Interviewer: A histidine on one of the target's helices sits beside an exposed strand edge, with a leucine and phenylalanine patch further along the site. The protein is the recombinase RecB from Pyrodictiaceae, possibly just one domain of it.

The target sequence is MMEVVIVVHDISSAQRLVDMARLIYGMGYKYFVASRVYGAAATNGVPEVHRLALRLGTSFTVLSRLSDVIELFNVDKTIIFSYAHGERREIEDIVATIRSHDRVALVFGGSEGSPRKDELGLGVPVYYTGVSGWLGPVAEAAIILYALKSTSSVERES

The starting 64-residue minibinder is MKILFYIVHGGKSAGEKSDSDEFPISEEIEEEIKKRMKEVVKKASSLDDILEAMKEVFEEVLNR

How do they meet?

Designer: All structures and outcomes here are predicted by a model, and none is measured. The binder's first strand pairs with target Phe60 and Val62, placing its Tyr6 against that histidine, His50. Its two helices cover target Leu72, Phe73 and Tyr31. This design is our initial reference.

Interviewer: Take a binder mutant with isoleucine 3 to lysine, tyrosine 6 to glutamate and leucine 47 to methionine.

Designer: It scores level with the reference, which stays. Lys3 loses its hold on target Ala42 and Val62. Glu6 gives up target Val46 but still hydrogen-bonds to His50, and Met47 keeps leucine's partners.

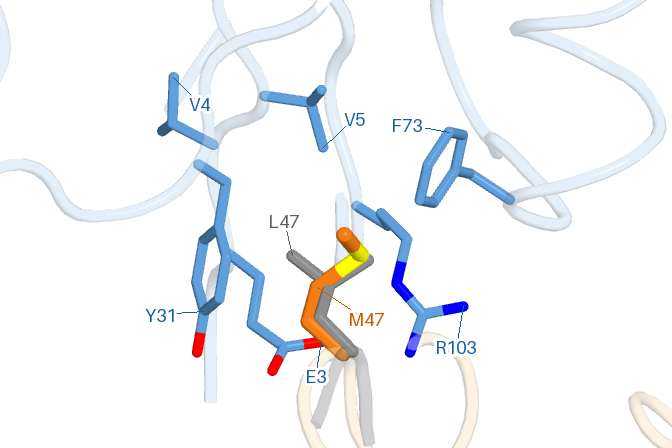
Leucine 47 to methionine near target Glu3, Tyr31, Phe73 and Arg103, with the old side chain gray, the new one orange and target residues blue. In every panel, a dashed line is a polar contact in that particular model; only those that persist from model to model count as bonds in the text.

Interviewer: What about valine 41 to phenylalanine with isoleucine 50 to proline?

Designer: That is a far poorer predicted binder, and we drop it. The original residues touch target Asn74 and Phe73, but the mutant cannot be placed reliably. Proline may disrupt the second helix, though the bulky phenylalanine could also contribute.

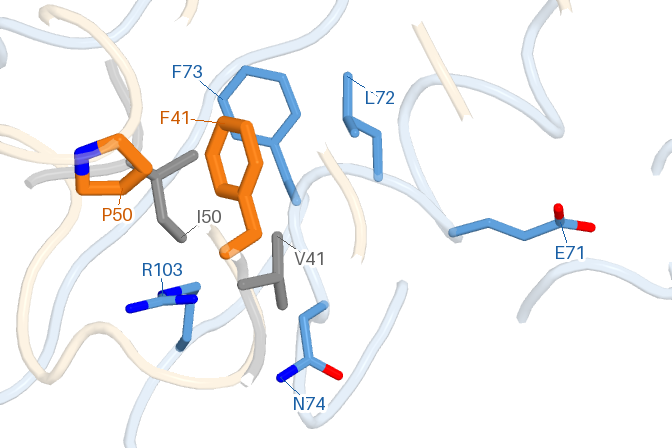
Valine 41 to phenylalanine and isoleucine 50 to proline near target Leu72, Phe73 and Asn74.

Interviewer: And serine 46 to threonine, in the loop between the helices?

Designer: It is predicted to strengthen binding and becomes the reference. Either residue only grazes target Glu3 and Arg103. However, binder Ser45 gains a backbone hydrogen bond to Arg103, and binder Met54 reaches target Leu72, so the branched side chain may help position the loop.

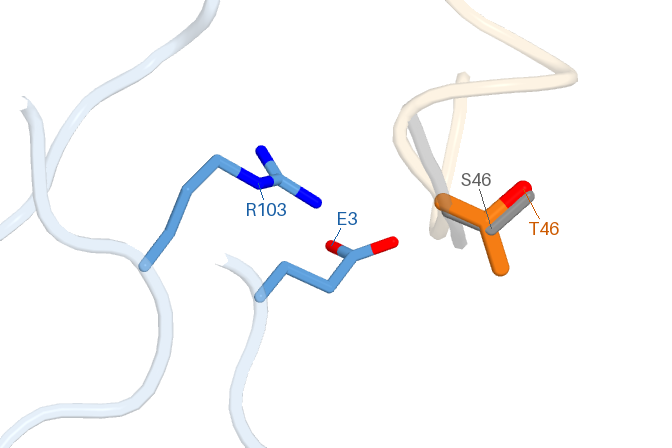
Serine 46 to threonine beside target Glu3 and Arg103.

Interviewer: Now methionine 1 to glutamine, lysine 2 to tyrosine, lysine 38 to arginine and leucine 47 to valine?

Designer: Together they score above the reference and are carried forward. Gln1 trades contact with target Ala42 and Thr43 for a backbone bond to Gly39. Tyr2 lies against target Arg36 and Tyr38 and hydrogen-bonds to the former, where lysine had no stable partner. Arg38 turns a glancing contact into a salt bridge with target Glu71. Val47 loses target Val5 but keeps the rest. No single replacement can claim the gain.

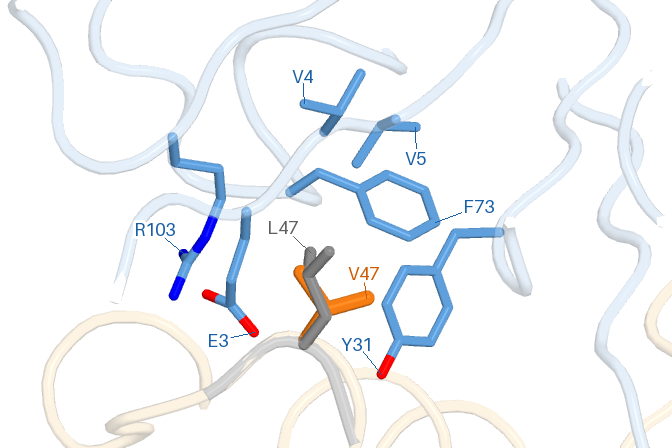
Leucine 47 to valine among target Glu3, Val5, Tyr31, Phe73 and Arg103.

Interviewer: What does tyrosine 6 to leucine do?

Designer: It is predicted to be neutral, so tyrosine stays. Leucine preserves the backbone pairing with target Val62 but loses Val46 and the hydrogen bond to His50. Binder Ser13 bonds to that histidine instead, which may compensate.

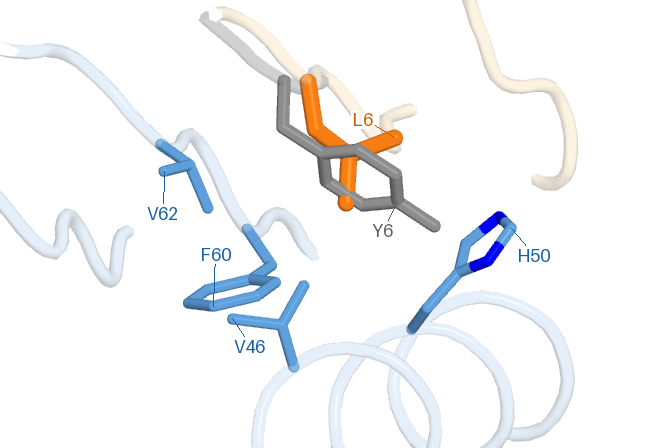
Tyrosine 6 to leucine near target Val46, His50, Phe60 and Val62.

Interviewer: And phenylalanine 5 to leucine?

Designer: Predicted binding hardly changes, and the reference stands. Both side chains rest on target Leu63, suggesting that this contact needs no aromatic ring.

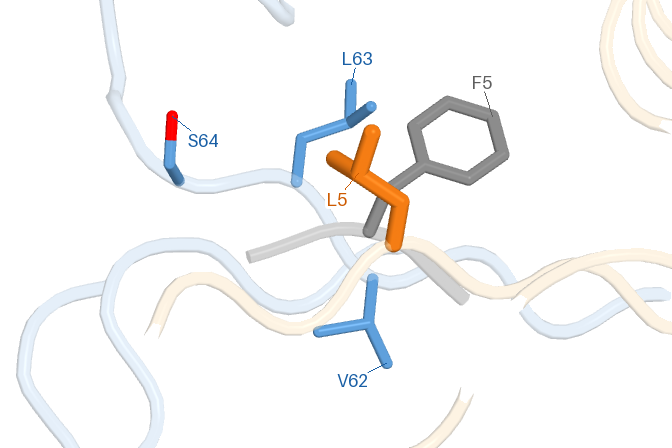
Phenylalanine 5 to leucine beside target Leu63.

Interviewer: Suppose isoleucine 3 to valine accompanies phenylalanine 5 to leucine.

Designer: The pair scores about the same as the reference and is set aside. Val3 still meets target Ala42, Val46 and Val62, though the backbone bond to Val37 goes. Leu5 now only brushes target Val62 and Leu63. Smaller hydrophobic residues seem tolerable here.

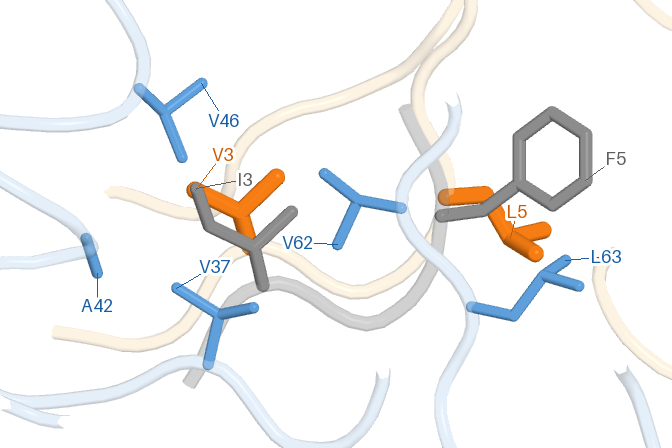
Isoleucine 3 to valine and phenylalanine 5 to leucine near target Ala42, Val46, Val62 and Leu63.

Interviewer: How about tyrosine 2 to lysine, isoleucine 3 to valine and phenylalanine 58 to methionine?

Designer: This mutant is neither a better nor a poorer predicted binder, so we keep the reference. Lys2 retains target Tyr38 but loses Arg36, and Val3 loses target Val46. Binder position 58 has no lasting target contact either way. Tyrosine's bond to Arg36 therefore looks dispensable.

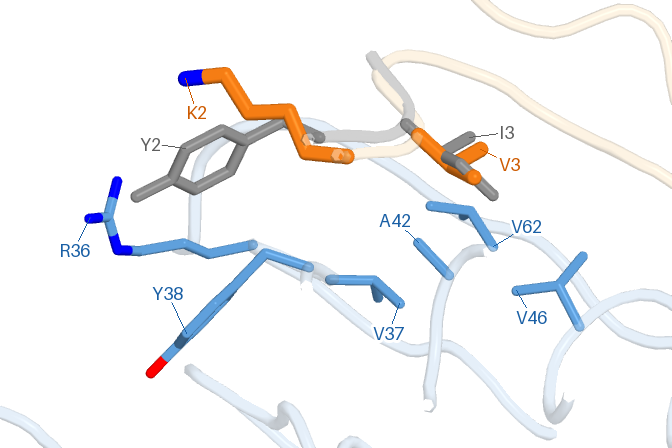
Tyrosine 2 to lysine and isoleucine 3 to valine near target Arg36, Tyr38, Ala42 and Val62.

Interviewer: In the first helix, what of glutamate 31 to arginine, lysine 34 to aspartate and methionine 37 to phenylalanine?

Designer: They are predicted to weaken binding and are discarded. Arg31 loses the salt bridge to target Arg65. Asp34 puts a negative charge beside target Asp68, where lysine formed a salt bridge. Phe37 still touches target Leu72. The charge reversals are the likely cause, although binder Arg38 picks up Asp68.

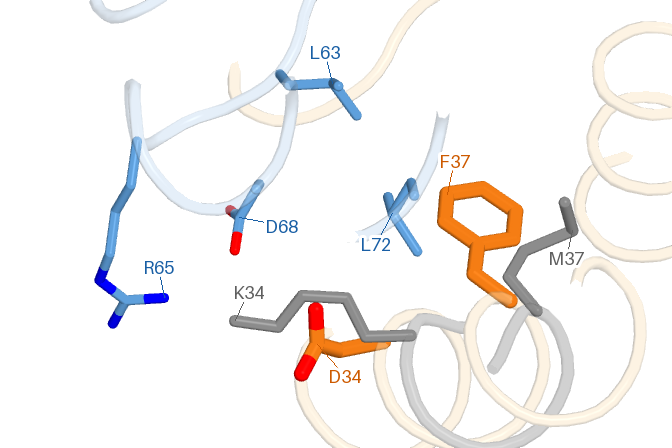
Lysine 34 to aspartate and methionine 37 to phenylalanine near target Arg65, Asp68 and Leu72.

Interviewer: Then tyrosine 6 to leucine with isoleucine 50 to methionine?

Designer: The predicted effect is neutral, leaving the reference in place. Binder Ser13 again takes over the bond to target His50. Met50 keeps target Phe73 and extends to Asn74 and Arg103, without evident benefit.

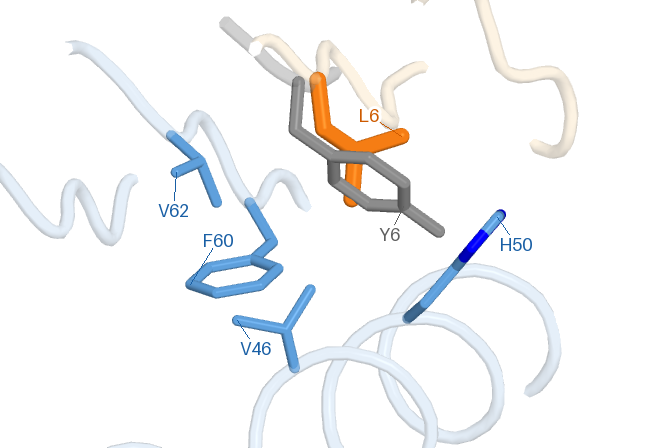
Tyrosine 6 to leucine beside target His50, Phe60 and Val62.

Interviewer: Consider tyrosine 2 to isoleucine, isoleucine 3 to valine, phenylalanine 5 to leucine and isoleucine 50 to phenylalanine.

Designer: That scores far below the reference and is dropped. No dependable binding arrangement emerges, so there are no new contacts to read. The replacements at 3 and 5 are tolerated together, which casts suspicion on Ile2 or Phe50. A rigid ring might crowd the space by target Phe73.

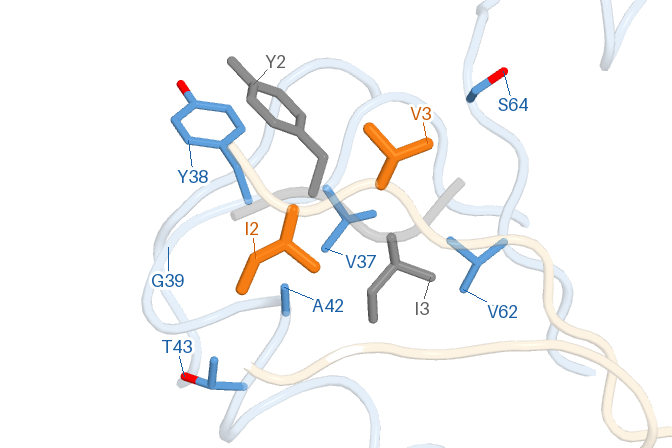
Tyrosine 2 to isoleucine and isoleucine 3 to valine near target Val37, Tyr38, Ala42 and Val62.

Interviewer: What happens with valine 41 to serine and isoleucine 50 to glutamine?

Designer: Predicted binding weakens greatly, and neither is kept. Both new residues hydrogen-bond to the backbone of target Leu72. Ser41 also bonds to target Asn74, and Gln50 to Arg103 while still touching Phe73, but binder Ser45 loses its bond to Arg103. Polar groups probably pay too much for shedding water beside this hydrophobic patch.

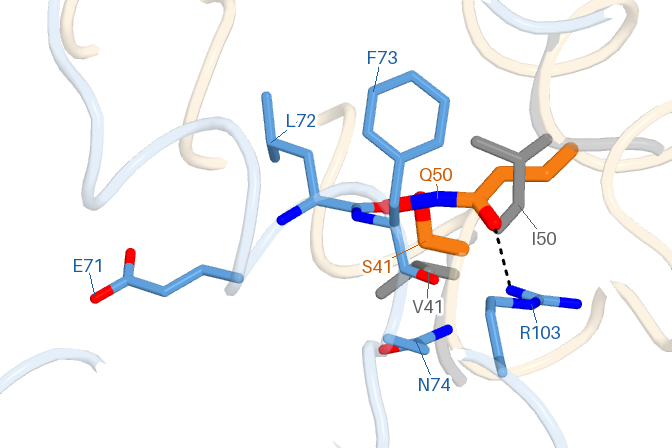
Isoleucine 50 to glutamine and valine 41 to serine near target Leu72, Phe73, Asn74 and Arg103.

Interviewer: And tyrosine 6 to glutamine, threonine 46 to histidine and aspartate 48 to leucine?

Designer: The result is a poorer predicted binder, so the reference holds. Gln6 keeps only the backbone pairing with target Val62, losing His50. Leu48 cannot make aspartate's hydrogen bond to target Tyr31. His46, like threonine, makes little contact. Any of the three could contribute.

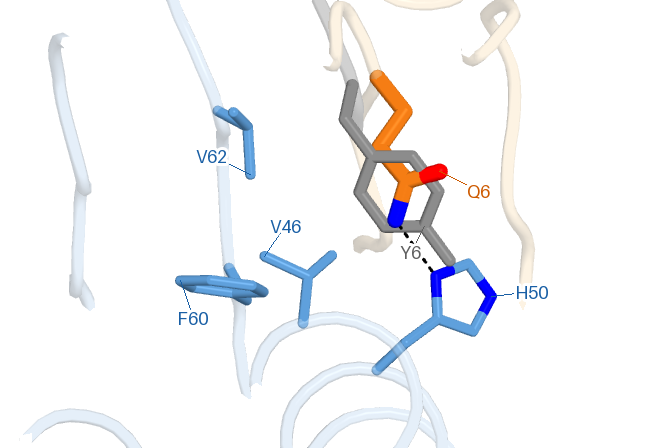
Tyrosine 6 to glutamine near target Val46, His50 and Val62.

Interviewer: What about isoleucine 7 to leucine with arginine 38 to asparagine?

Designer: The combination is predicted to be deleterious and is left behind. Leu7 sits more closely against target Thr61, while Asn38 reduces the salt bridge with target Glu71 to a hydrogen bond. The lost charge may matter, as may leucine's weaker preference for strands.

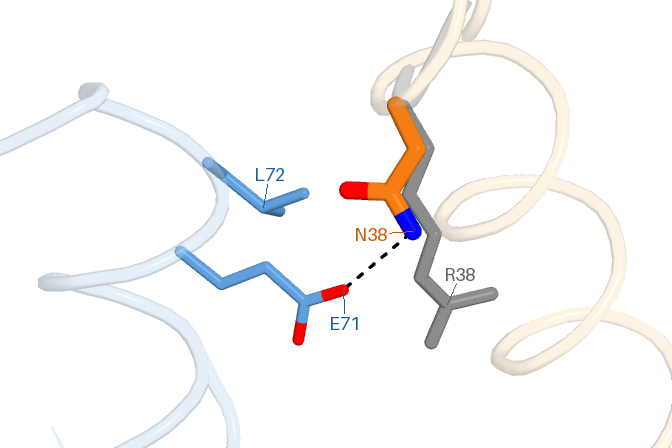
Arginine 38 to asparagine beside target Glu71 and Leu72.

Interviewer: And the binder's arginine 36 to lysine?

Designer: It scores on a par with the reference, and arginine stays. Neither side chain engages the target consistently, and the charge is conserved.

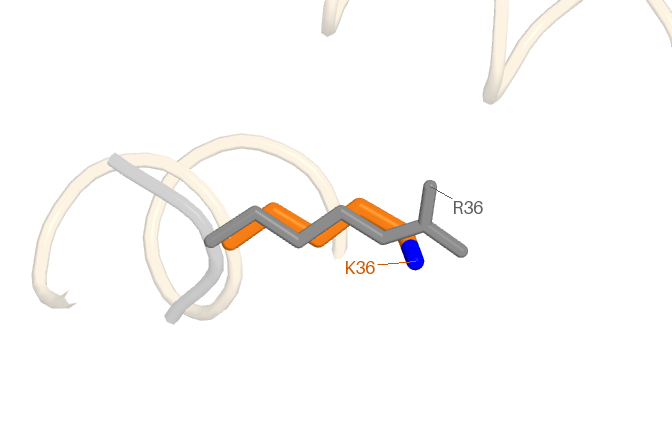
Arginine 36 to lysine, with no target residue close enough to draw.

Interviewer: Take isoleucine 3 to valine, tyrosine 6 to glutamate and valine 40 to alanine.

Designer: This is a better predicted binder and becomes the reference. Glu6 keeps the hydrogen bond to target His50 and the pairing with Val62, but leaves Val46 and Phe60. Val3 loses its steady contacts, and position 40 has none before or after. The contacts do not explain the gain. Glu6 also appears in an earlier neutral mutant, and alanine might simply favor the helix.

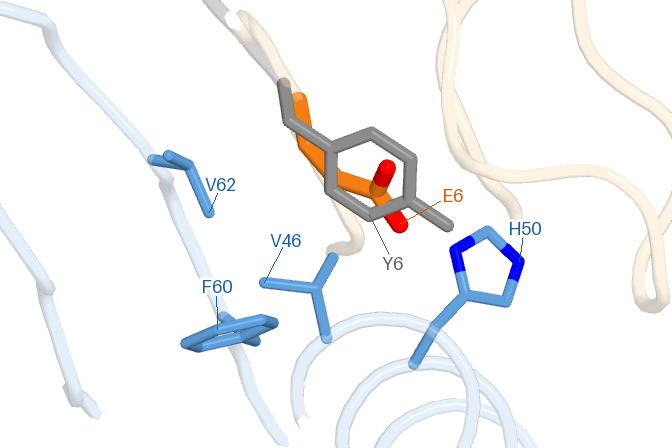
Tyrosine 6 to glutamate near target Val46, His50, Phe60 and Val62.

Interviewer: From there, phenylalanine 5 to leucine and glutamate 6 to aspartate?

Designer: They are predicted to be beneficial, and both enter the reference. Asp6 holds target His50 and Val62 with a shorter side chain. Leu5 only skims target Leu63, while binder Leu4 gains a backbone bond to target Ser64. The strand may seat better. Leu5 alone is neutral in an earlier background, which hints at aspartate without isolating it.

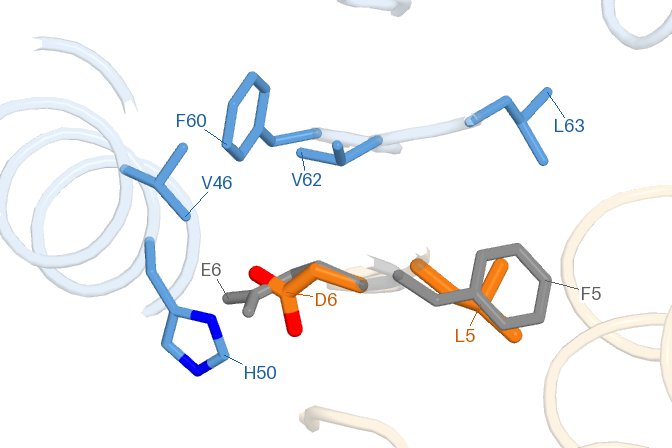
Glutamate 6 to aspartate and phenylalanine 5 to leucine near target His50, Val62 and Leu63.

Interviewer: What of aspartate 6 to leucine with glycine 10 to arginine?

Designer: The mutant scores below the reference and is not retained. Leu6 loses target His50 and touches Leu63, while Arg10 loses glycine's faint contact with target Gly57 and Thr58. The binder shifts, breaking its backbone bonds to target Val37 and Gly39. Leucine at 6 is tolerated earlier, so the new background or the loss of a flexible glycine may be responsible.

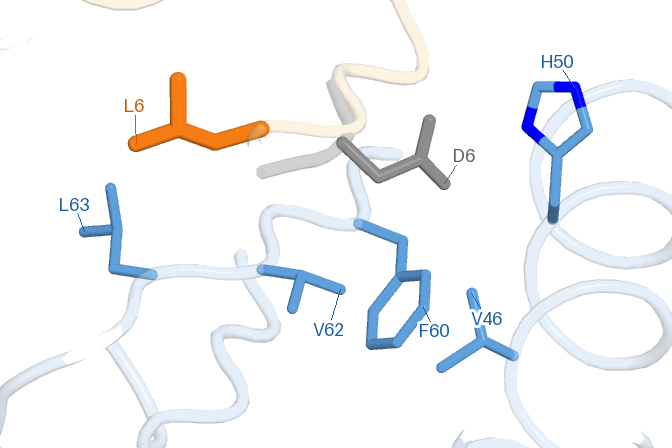
Aspartate 6 to leucine near target His50, Val62 and Leu63.

Interviewer: And leucine 4 to proline, glutamate 30 to methionine and serine 45 to histidine?

Designer: Binding is predicted to weaken, so the reference stays. Pro4 still bonds to target Ser64, but proline has no amide hydrogen and the backbone pairing goes. Met30 rests on target Asp68, removing a like-charge contact but also a hydrogen bond to Ser64. His45 loses the bond to target Arg103. These losses plausibly add up.

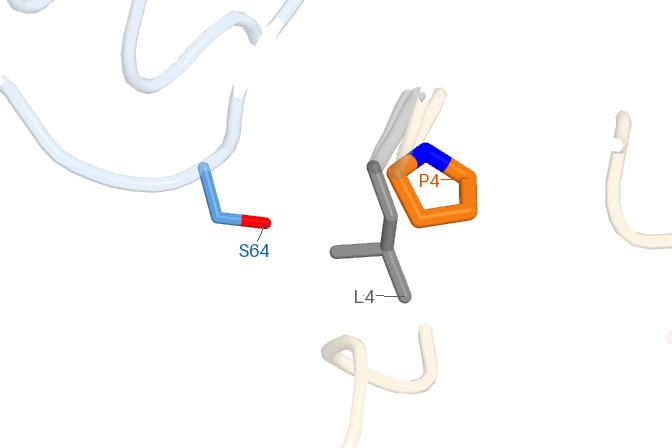
Leucine 4 to proline beside target Ser64.

Interviewer: Which design comes out best overall?

Designer: The reference that introduces Leu5 and Asp6. It is a far better predicted binder than the start, with a confidently modelled interface.

Its sequence is QYVLLDIVHGGKSAGEKSDSDEFPISEEIEEEIKKRMREAVKKASTVDDILEAMKEVFEEVLNR

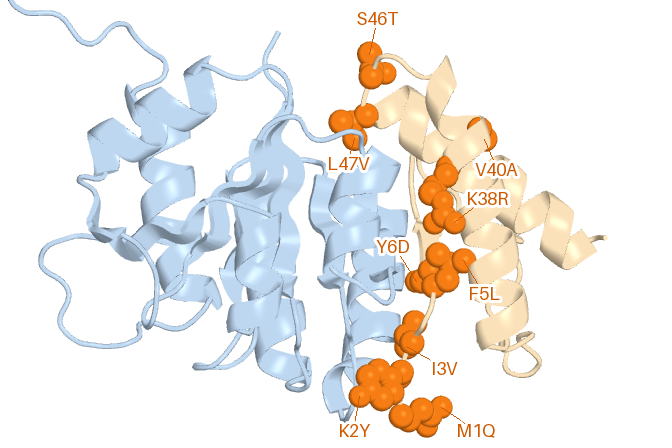
The final complex, with the target pale blue, the binder pale orange and side chains that differ from the start as orange spheres.

Interviewer: So what does this target want from a binder?

Designer: The predictions favor an extended segment whose positions 1, 3, 4, 6 and 8 pair with the target backbone at Gly39, Val37, Ser64, Val62 and Phe60. At binder position 6 they favor a short acidic side chain bonding to target His50, although tyrosine and leucine serve in some backgrounds. Modest hydrophobic residues suffice at binder positions 3 and 5, and threonine is preferred to serine at 46.

On the helices, the favored design covers target Leu72, Phe73 and Tyr31 with aliphatic residues or methionine at binder positions 37, 41, 47, 50, 51 and 54. Complementary charges surround them: binder Glu31 with target Arg65, Lys34 with Asp68, Arg38 with Glu71, and Asp48 with Lys30.

Mutants that reverse or remove those charges, or put proline at binder position 4, score lower. Those with polar or aromatic residues at 41 or 50, or proline at 50, score far lower. Each of these warnings comes from combined replacements, so individual blame remains an inference.